Interviewer: The target is a DUF86 domain-containing protein from Paenibacillus odorifer, possibly just one domain of it: MVRYFDVMRKIIELSDSCLEGIQYIKEHIGCSKDIALLVFYDVVSAIDQMERSISICEIDIDTTQIEEYLEILWGIIEEVVSILEYHNYDRAKYVFHNFFLPNYQNLKKELESILHIYIIS

Our starting binder is an antibody Fv: VH: QVQLKESGPGLVAPSQSLSITCTVSGFNLTSYGTHWVRQPPGKGLEWLGVIYMVEYTNYNSALMSRLSINRDNSKSQVFLKLNSLQTDDTAIYYCARYWTSRSPAFYYWGQGTLVTVSA VL: DIQMTQSPASLSASVGETVTITCRASENIDDLLAWYQHKQGKSPQLLVYNADNLAEGVPSRFSGSGSGTQFSLKINSLQPEDFGSYYCQHVYRTRSTFGGGTKLEIK

This is the structural model for those sequences.
């Protein structure tokens, strides 16, 4: 239990940083596309790391809802990658605003909900 | 239990339009993309297209001028429409879904529906 | 578009033999390849995903290998239920392409 506190706290910290990255992409993918693409890679890597870290905690925590939200996000990531291969940056901005960000916020809320006692102490 | 089931017209005349419905259960269309695949008689499998969870579509380039995919989330239904039918559009039509978003392979399949295009 | 060339187109073998089916992609597809078994009158069944991972419920006598442009499906110790058609598939987010198929017949 004690060694999972550090992992849980890092998940929450990473989820905050990831949200900042998503908001940056949303604001800049239409005009600063090269930098927004680099940040997108960092966001995808952060989500992957959160998923791996959550797997460590599964023994004592029901992560079913988290896994469902992650499944949705990975599906959206797949679509964004396909849109970006065709350089359709306006469509990518639309997807980030209307699908990626809201679904990421659902994940983040659920993470905070199940990890609550660890983040307030 | 994830299930997909196709329902189509059976027999259709050339130059008309084909409409096939895939009815799903055990998952939401807003959480997974739905793919279409067909098999003409005596031939192999042919991927037709996909509608993603965000209602974005991609089509087989050979068919994209005649093909559209739409859905109704409240009815758990995905619709395939193929216009300007030719006799070589005769096939068994399947809908399919990935196992998971990171396992890009069709684990879930419908039973298929035969559509014959004949005068 | 990516072309998938599957060989052989047909293959005859006896129960207990080992067979190998190959699939070649027209360009690098990394490990984004699946294998399916398709028997007459049934839906296709996933055997292998990501080139070398067995799908749930698939016997260990099946194995996939390869990456890049060259892929193989190997079936050790053929059983009567293994006869049917086999397809490779390049599965990618924007499109998907099947190979032409291999019909595996008893004899």
């Amino acid at each position: 239990m004690v060694r999972y506190f550090d992992v849980m706290r890092k998940i929450i910290e990473l989820s905050d940083s990831c949200l900042e990255g998503i908001q940056y992409i949303k604001e800049h993918i239409g005009c600063s596309k090269d930098i927004a693409l680099l940040v997108f890679y960092d966001v995808v890597s952060a989500i992957d790391q959160m998923e791996r870290s959550i797997s460590i905690c599964e023994i004592d925590i029901d992560t079913t809802q988290i896994e469902e939200y992650l499944e949705i996000l990975w599906g959206i990531i797949e679509e964004v990658v396909s849109i970006l291969e065709y350089h359709n940056y306006d469509r990518a901005k639309y997807v980030f605003h209307n699908f990626f960000l809201p679904n990421y916020q659902n994940l983040k809320k659920e993470l905070e909900s199940i990890l609550h006692i660890y983040i307030i102490s | 239990q994830v299930q997909l089931k196709e329902s189509g017209p059976g027999l259709v005349a050339p130059s008309q339009s084909l409409s096939i419905t895939c009815t799903v259960s055990g998952f939401n269309l807003t959480s997974y993309g739905t793919h279409w695949v067909r098999q003409p008689p005596g031939k192999g499998l042919e991927w037709l297209g996909v509608i993603y969870m965000v209602e974005y579509t991609n089509y087989n380039s050979a068919l994209m001028s005649r093909l559209s995919i739409n859905r109704d989330n409240s009815k758990s239904q995905v619709f395939l429409k193929l216009n300007s039918l030719q006799t070589d559009d005769t096939a068994i039509y399947y809908c399919a879904r990935y196992w998971t978003s990171r396992s890009p392979a069709f684990y879930y399949w419908g039973q298929g529906t035969l559509v014959t295009v004949s005068a | 578009d990516i072309q998938m060339t599957q060989s052989p187109a047909s293959l005859s073998a006896s129960v207990g033999e080992t067979v190998t089916i190959t699939c070649r992609a027209s360009e690098n597809i990394d490990d984004l390849l699946a294998w399916y078994q398709h028997k007459q009158g049934k839906s296709p069944q996933l055997l292998v995903y990501n080139a070398d991972n067995l799908a749930e419920g698939v016997p260990s006598r099946f194995s996939g290998s390869g990456s890049g442009t060259q892929f193989s499906l190997k079936i050790n110790s053929l059983q009567p239920e293994d006869f049917g058609s086999y397809y490779c598939q390049h599965v990618y987010r924007t499109r998907s392409t099947f190979g032409g198929g291999t019909k595996l017949e008893i004899k």

Where does it sit?

Designer: On a mostly helical surface, where acidic residues such as E71, E78 and E79 lie among nonpolar ones such as W74, I76 and F99. HC and LC mark the binder's heavy and light chains, each numbered sequentially; unprefixed residues are the target's. All structures here are computer models, and binding effects are predicted by scoring them, not measured.

Interviewer: What does the first trial, HC Y98R in CDR-H3, do?

Designer: It scores below the starting design, which remains the parent, our best so far. The tyrosine only grazes E78. Arginine might seem a natural partner for that acid, but the variant has no reliable pose, so the cause is unclear.

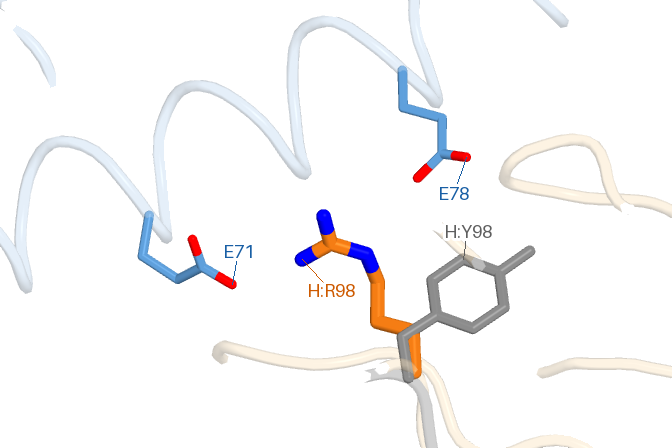
HC Y98R overlaid on the earlier pose near E71 and E78, with the old side chain gray, the new orange and target residues blue. Only one of the repeated predictions is pictured each time, with dashes for its possible hydrogen bonds; the text follows the consensus of the predictions, so the two can differ.

Interviewer: And HC S101K, in the same loop?

Designer: Predicted binding is reduced. The serine hydrogen-bonds to E71 and rests against W74, whereas the lysine variant cannot be placed with confidence. A long side chain may not fit there.

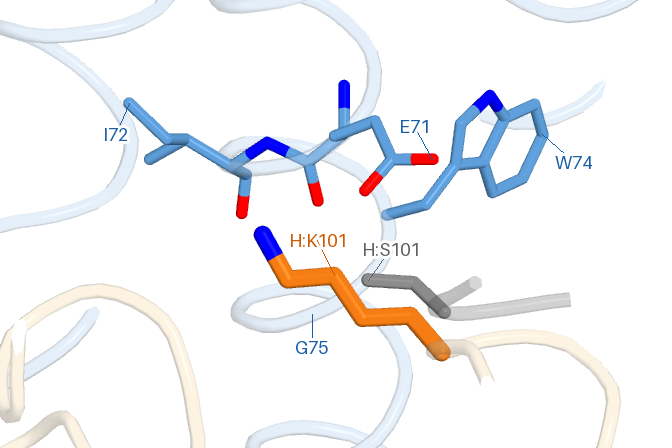
HC S101K beside E71, I72, W74 and G75.

Interviewer: What about HC M53I, HC N58V and LC R93K together?

Designer: They outperform the parent by far in silico and are carried forward. In CDR-H2, methionine lay on I72, G75 and I76. Isoleucine keeps G75 and I76, and adds packing and a backbone hydrogen bond with E79. HC V58 loses the asparagine's faint touch on S82, while LC K93 leaves E78 and brushes E85. A closer CDR-H2 fit may help, but no swap can be credited alone.

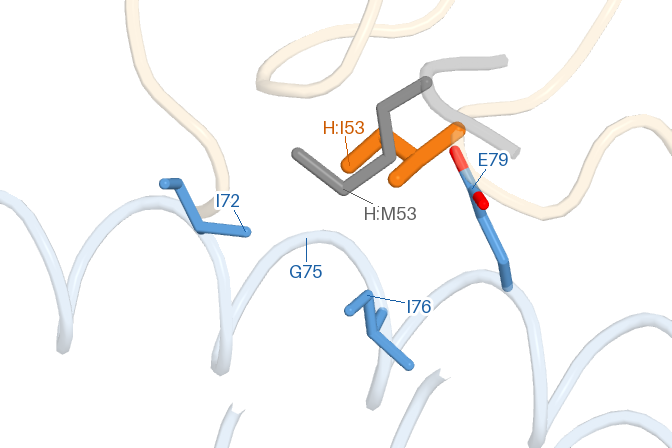
HC M53I with I72, G75, I76 and E79.

Interviewer: How do LC T94S and LC R95P fare in CDR-L3?

Designer: The pair is predicted to stabilize the complex and joins the parent. LC 94 trades packing on Y86 for a backbone hydrogen bond to it, while proline gives up the arginine's bond to Y86. The backbones of HC E55 and HC Y56 also gain bonds to E79, so the benefit may come from reseating the whole binder.

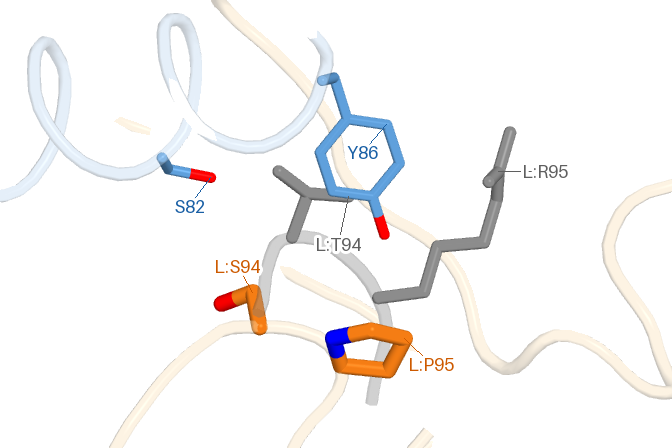
LC T94S and LC R95P near S82 and Y86.

Interviewer: Back in CDR-H2, HC Y56V?

Designer: That underperforms in silico. Tyrosine spans E79, S82 and I83, bonding to N88 and, through its backbone, E79. Valine touches just I83 and R91, probably too small to cover this surface.

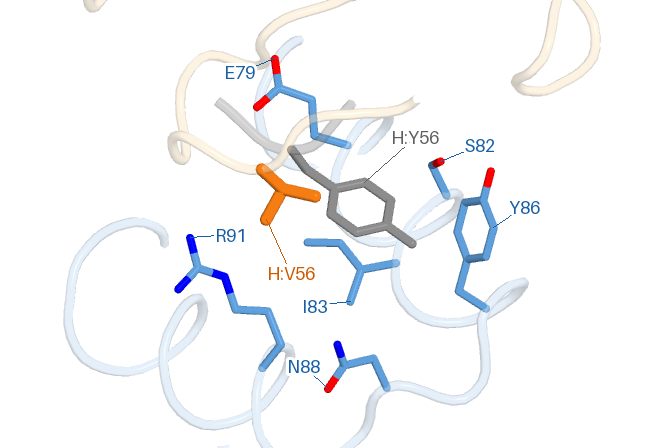
HC Y56V with E79, S82, I83, N88 and R91.

Interviewer: What happens with HC I53N?

Designer: Predicted binding is sharply reduced. Asparagine keeps the backbone bond to E79 but loses the packing on G75 and I76, and neighbouring bonds to E79 disappear. Glycine leaves the helix surface exposed, which likely suits a nonpolar partner.

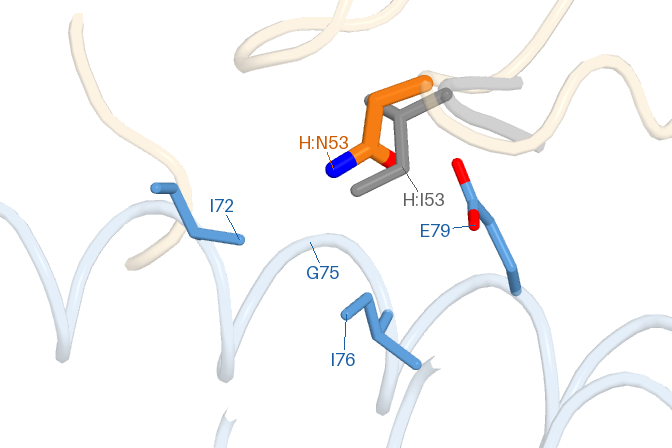
HC I53N facing G75, I76 and E79.

Interviewer: Take HC Y32Q, HC T100V and HC R102S as a set.

Designer: It scores far below the parent. Glutamine, in CDR-H1, adds a bond to E71's backbone, and valine gains packing on W74 and E78. But serine forfeits the arginine's salt bridges to D48 and E51 and its contact with W74. Losing that charge pairing is a plausible cause, though it isn't isolated.

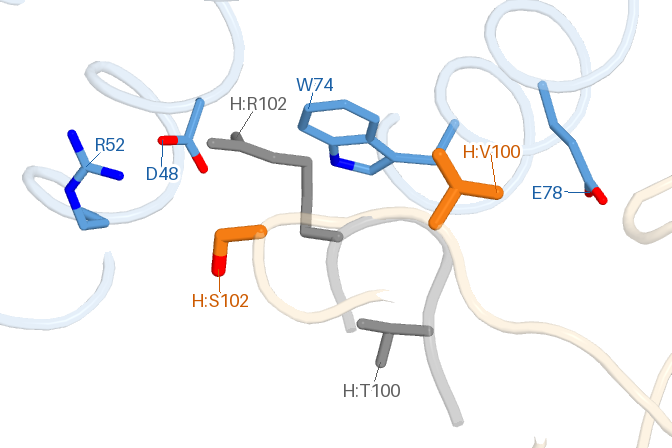
HC R102S and HC T100V near D48, R52, W74 and E78, with the old binder overlaid on the new pose.

Interviewer: And HC I53K with HC Y56Q?

Designer: They are predicted to destabilize the complex severely. Isoleucine and tyrosine covered the helix from G75 to I83, and their polar replacements yield no trustworthy pose. Lost nonpolar packing would fit the earlier swaps at both positions.

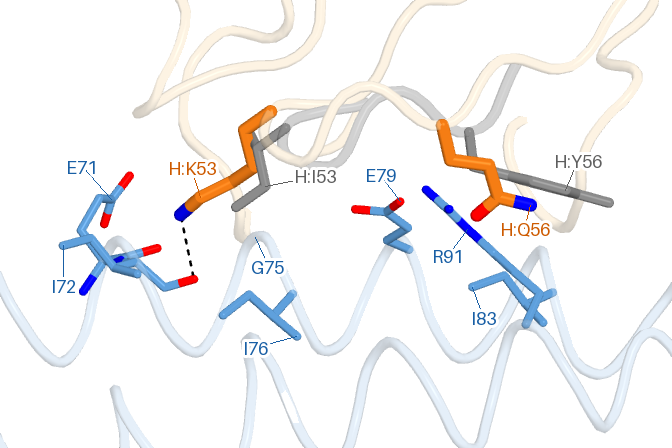
HC I53K and HC Y56Q near G75, I76, E79 and I83.

Interviewer: What does HC Y32K do?

Designer: It scores below the parent. Lysine packs on E71 as tyrosine did and adds a salt bridge, but HC E55 and HC Y56 lose their backbone bonds to E79. The new charge pair may not repay that shift.

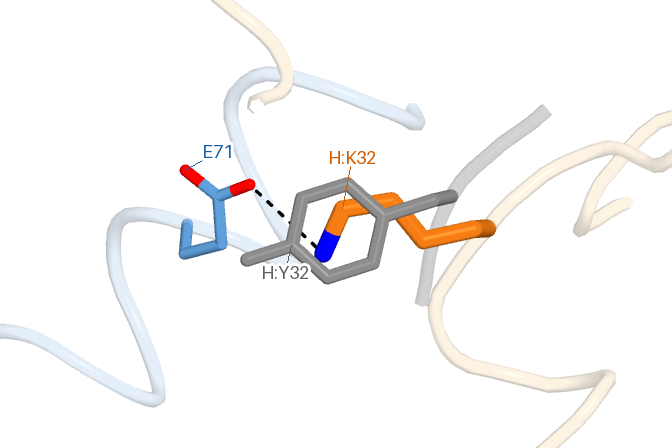
HC Y32K next to E71.

Interviewer: How about HC Y32R plus HC I53T?

Designer: In silico, the pair underperforms by a wide margin. Arginine replaces packing on E71 with a salt bridge, while HC S101 loses bonds to that glutamate. Threonine gains a bond to E79 but lets go of I76. Either swap could be responsible.

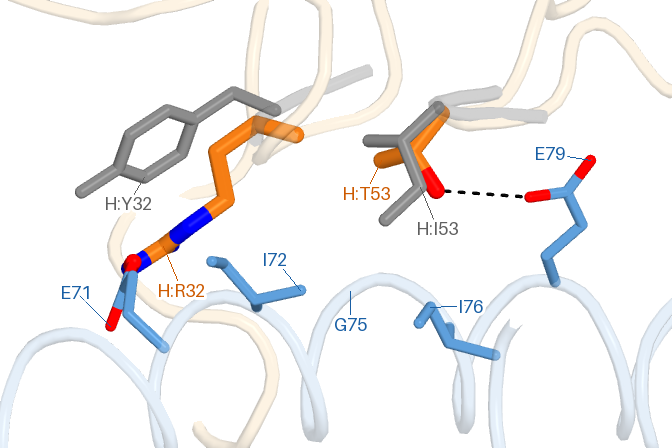
HC I53T and HC Y32R with E71, G75, I76 and E79.

Interviewer: Where does HC V54A land?

Designer: Above the parent in score, so it is kept. Alanine gives up valine's packing on E79 but retains V95, F99 and the backbone bonds to E79 and R91. HC Y56 now reaches R91, and HC Y98 bonds to E78. Less bulk may let the loop settle better.

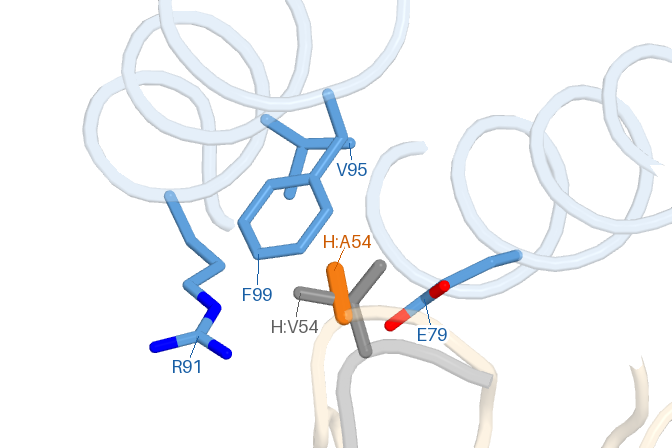
HC V54A among E79, R91, V95 and F99.

Interviewer: What of HC S101A?

Designer: Predicted binding is essentially unchanged, and the parent stays. Alanine loses some contact with E71 but keeps its backbone bond there and the packing on W74. Given the lysine result, smallness seems to matter more than the hydroxyl.

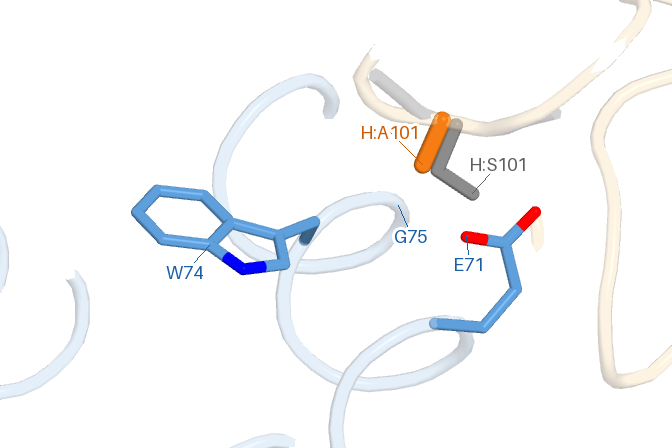
HC S101A beside E71, W74 and G75.

Interviewer: And HC S31T, HC G33M and HC E55G combined?

Designer: They score about level with the parent and aren't adopted. Threonine touches I72 as serine did, methionine adds packing on G75 and E78, and HC G55 keeps the backbone bond to E79. Small effects could be cancelling.

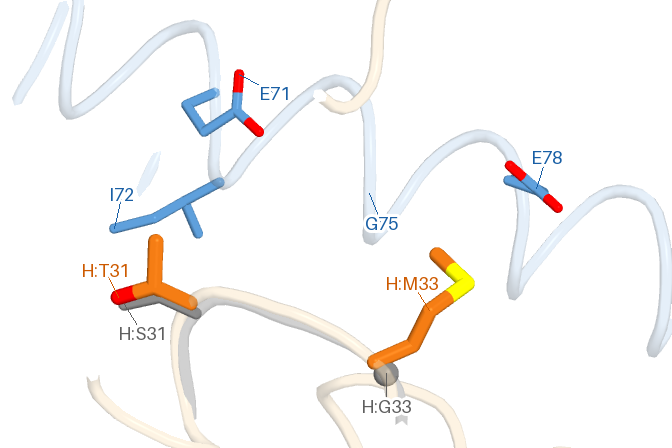
HC S31T and HC G33M near I72, G75 and E78.

Interviewer: Over in CDR-L1, LC D30G?

Designer: There is no real change in predicted binding. Neither residue makes lasting contact with the target, which probably explains it.

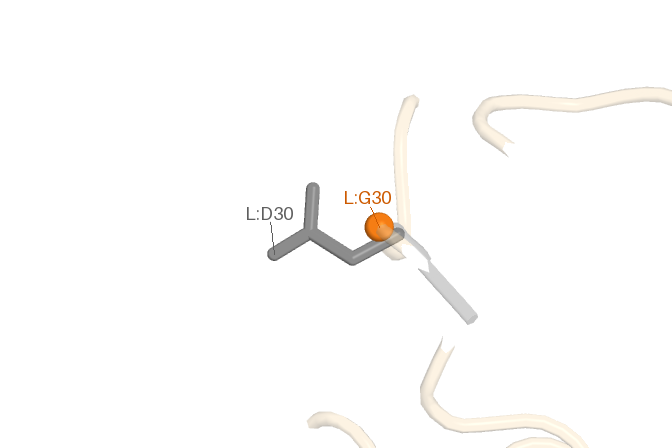
LC D30G, with no target residue near enough to draw.

Interviewer: What about HC E55G alone?

Designer: It roughly matches the parent in silico. The bond to E79 uses the backbone, which glycine also supplies, so the side chain appears dispensable.

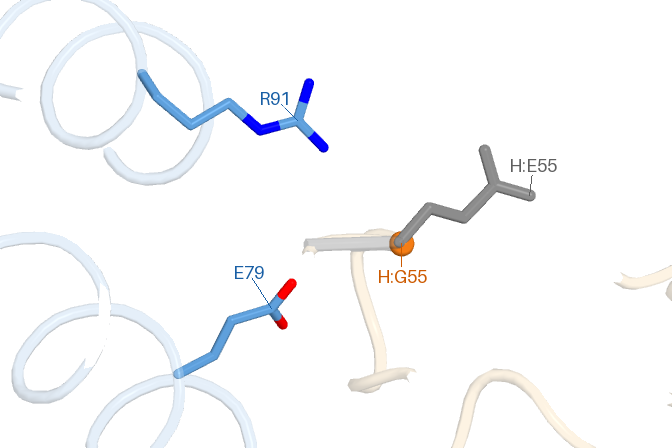
HC E55G near E79 and R91.

Interviewer: And HC G33M alone?

Designer: Predicted binding holds about steady. Glycine had no stable contact, while methionine reaches G75 and E78. The contacts don't explain why that brings no gain.

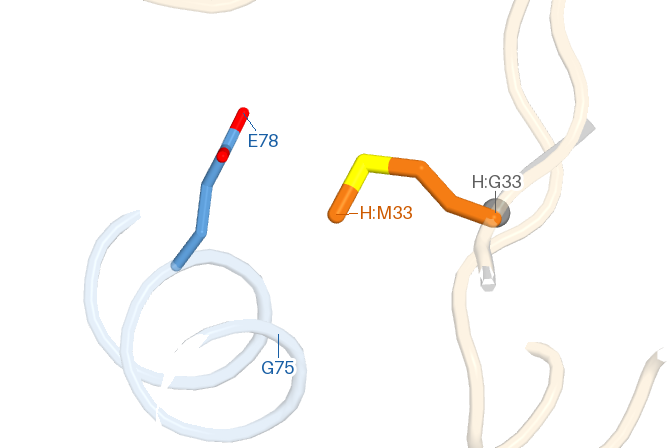
HC G33M against G75 and E78.

Interviewer: How does HC Y56F compare?

Designer: It scores about the same. Phenylalanine loses the N88 bond and R91 contact, but still covers E79, S82 and I83 and picks up Y86. Set beside valine, this suggests the ring matters more than its hydroxyl.

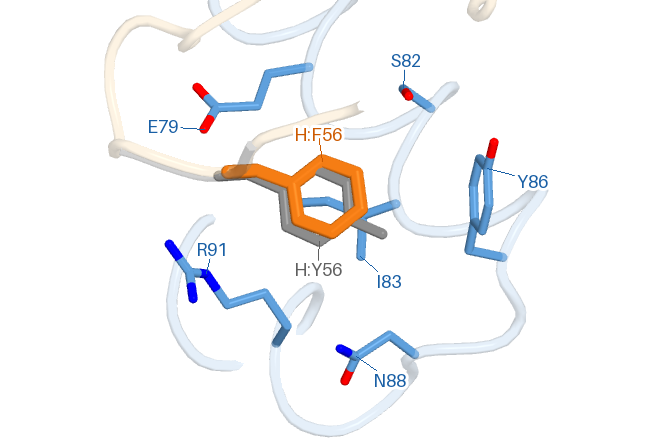
HC Y56F with E79, S82, I83, Y86, N88 and R91.

Interviewer: Which design is best overall?

Designer: The one carrying HC M53I, V54A and N58V with LC R93K, T94S and R95P. It scores far above the start, with a confidently modelled interface: VH: QVQLKESGPGLVAPSQSLSITCTVSGFNLTSYGTHWVRQPPGKGLEWLGVIYIAEYTVYNSALMSRLSINRDNSKSQVFLKLNSLQTDDTAIYYCARYWTSRSPAFYYWGQGTLVTVSA VL: DIQMTQSPASLSASVGETVTITCRASENIDDLLAWYQHKQGKSPQLLVYNADNLAEGVPSRFSGSGSGTQFSLKINSLQPEDFGSYYCQHVYKSPSTFGGGTKLEIK

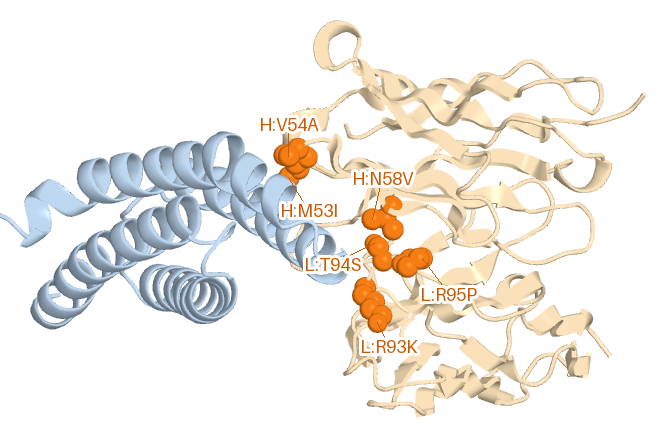
The final complex, with the target pale blue, the binder pale orange and changed side chains as orange spheres.

Interviewer: So what does this target want from a binder?

Designer: The predictions favor a CDR-H2 whose backbone bonds to E79, with nonpolar isoleucine at HC 53 over G75 and I76, small alanine at HC 54 against V95 and F99, and an aromatic ring at HC 56 over S82 and I83. Around E71 and W74, they favor tyrosine at HC 32 and a small residue at HC 101. HC R102, paired with D48 and E51, looks worth keeping, as does the CDR-L3 that meets E85 and Y86, though both were only changed in groups.

They disfavor polar residues at HC 53, a small one at HC 56, and adding positive charge just because the site is acidic: every trial placing lysine or arginine at HC 32, 53, 98 or 101 scores below its parent.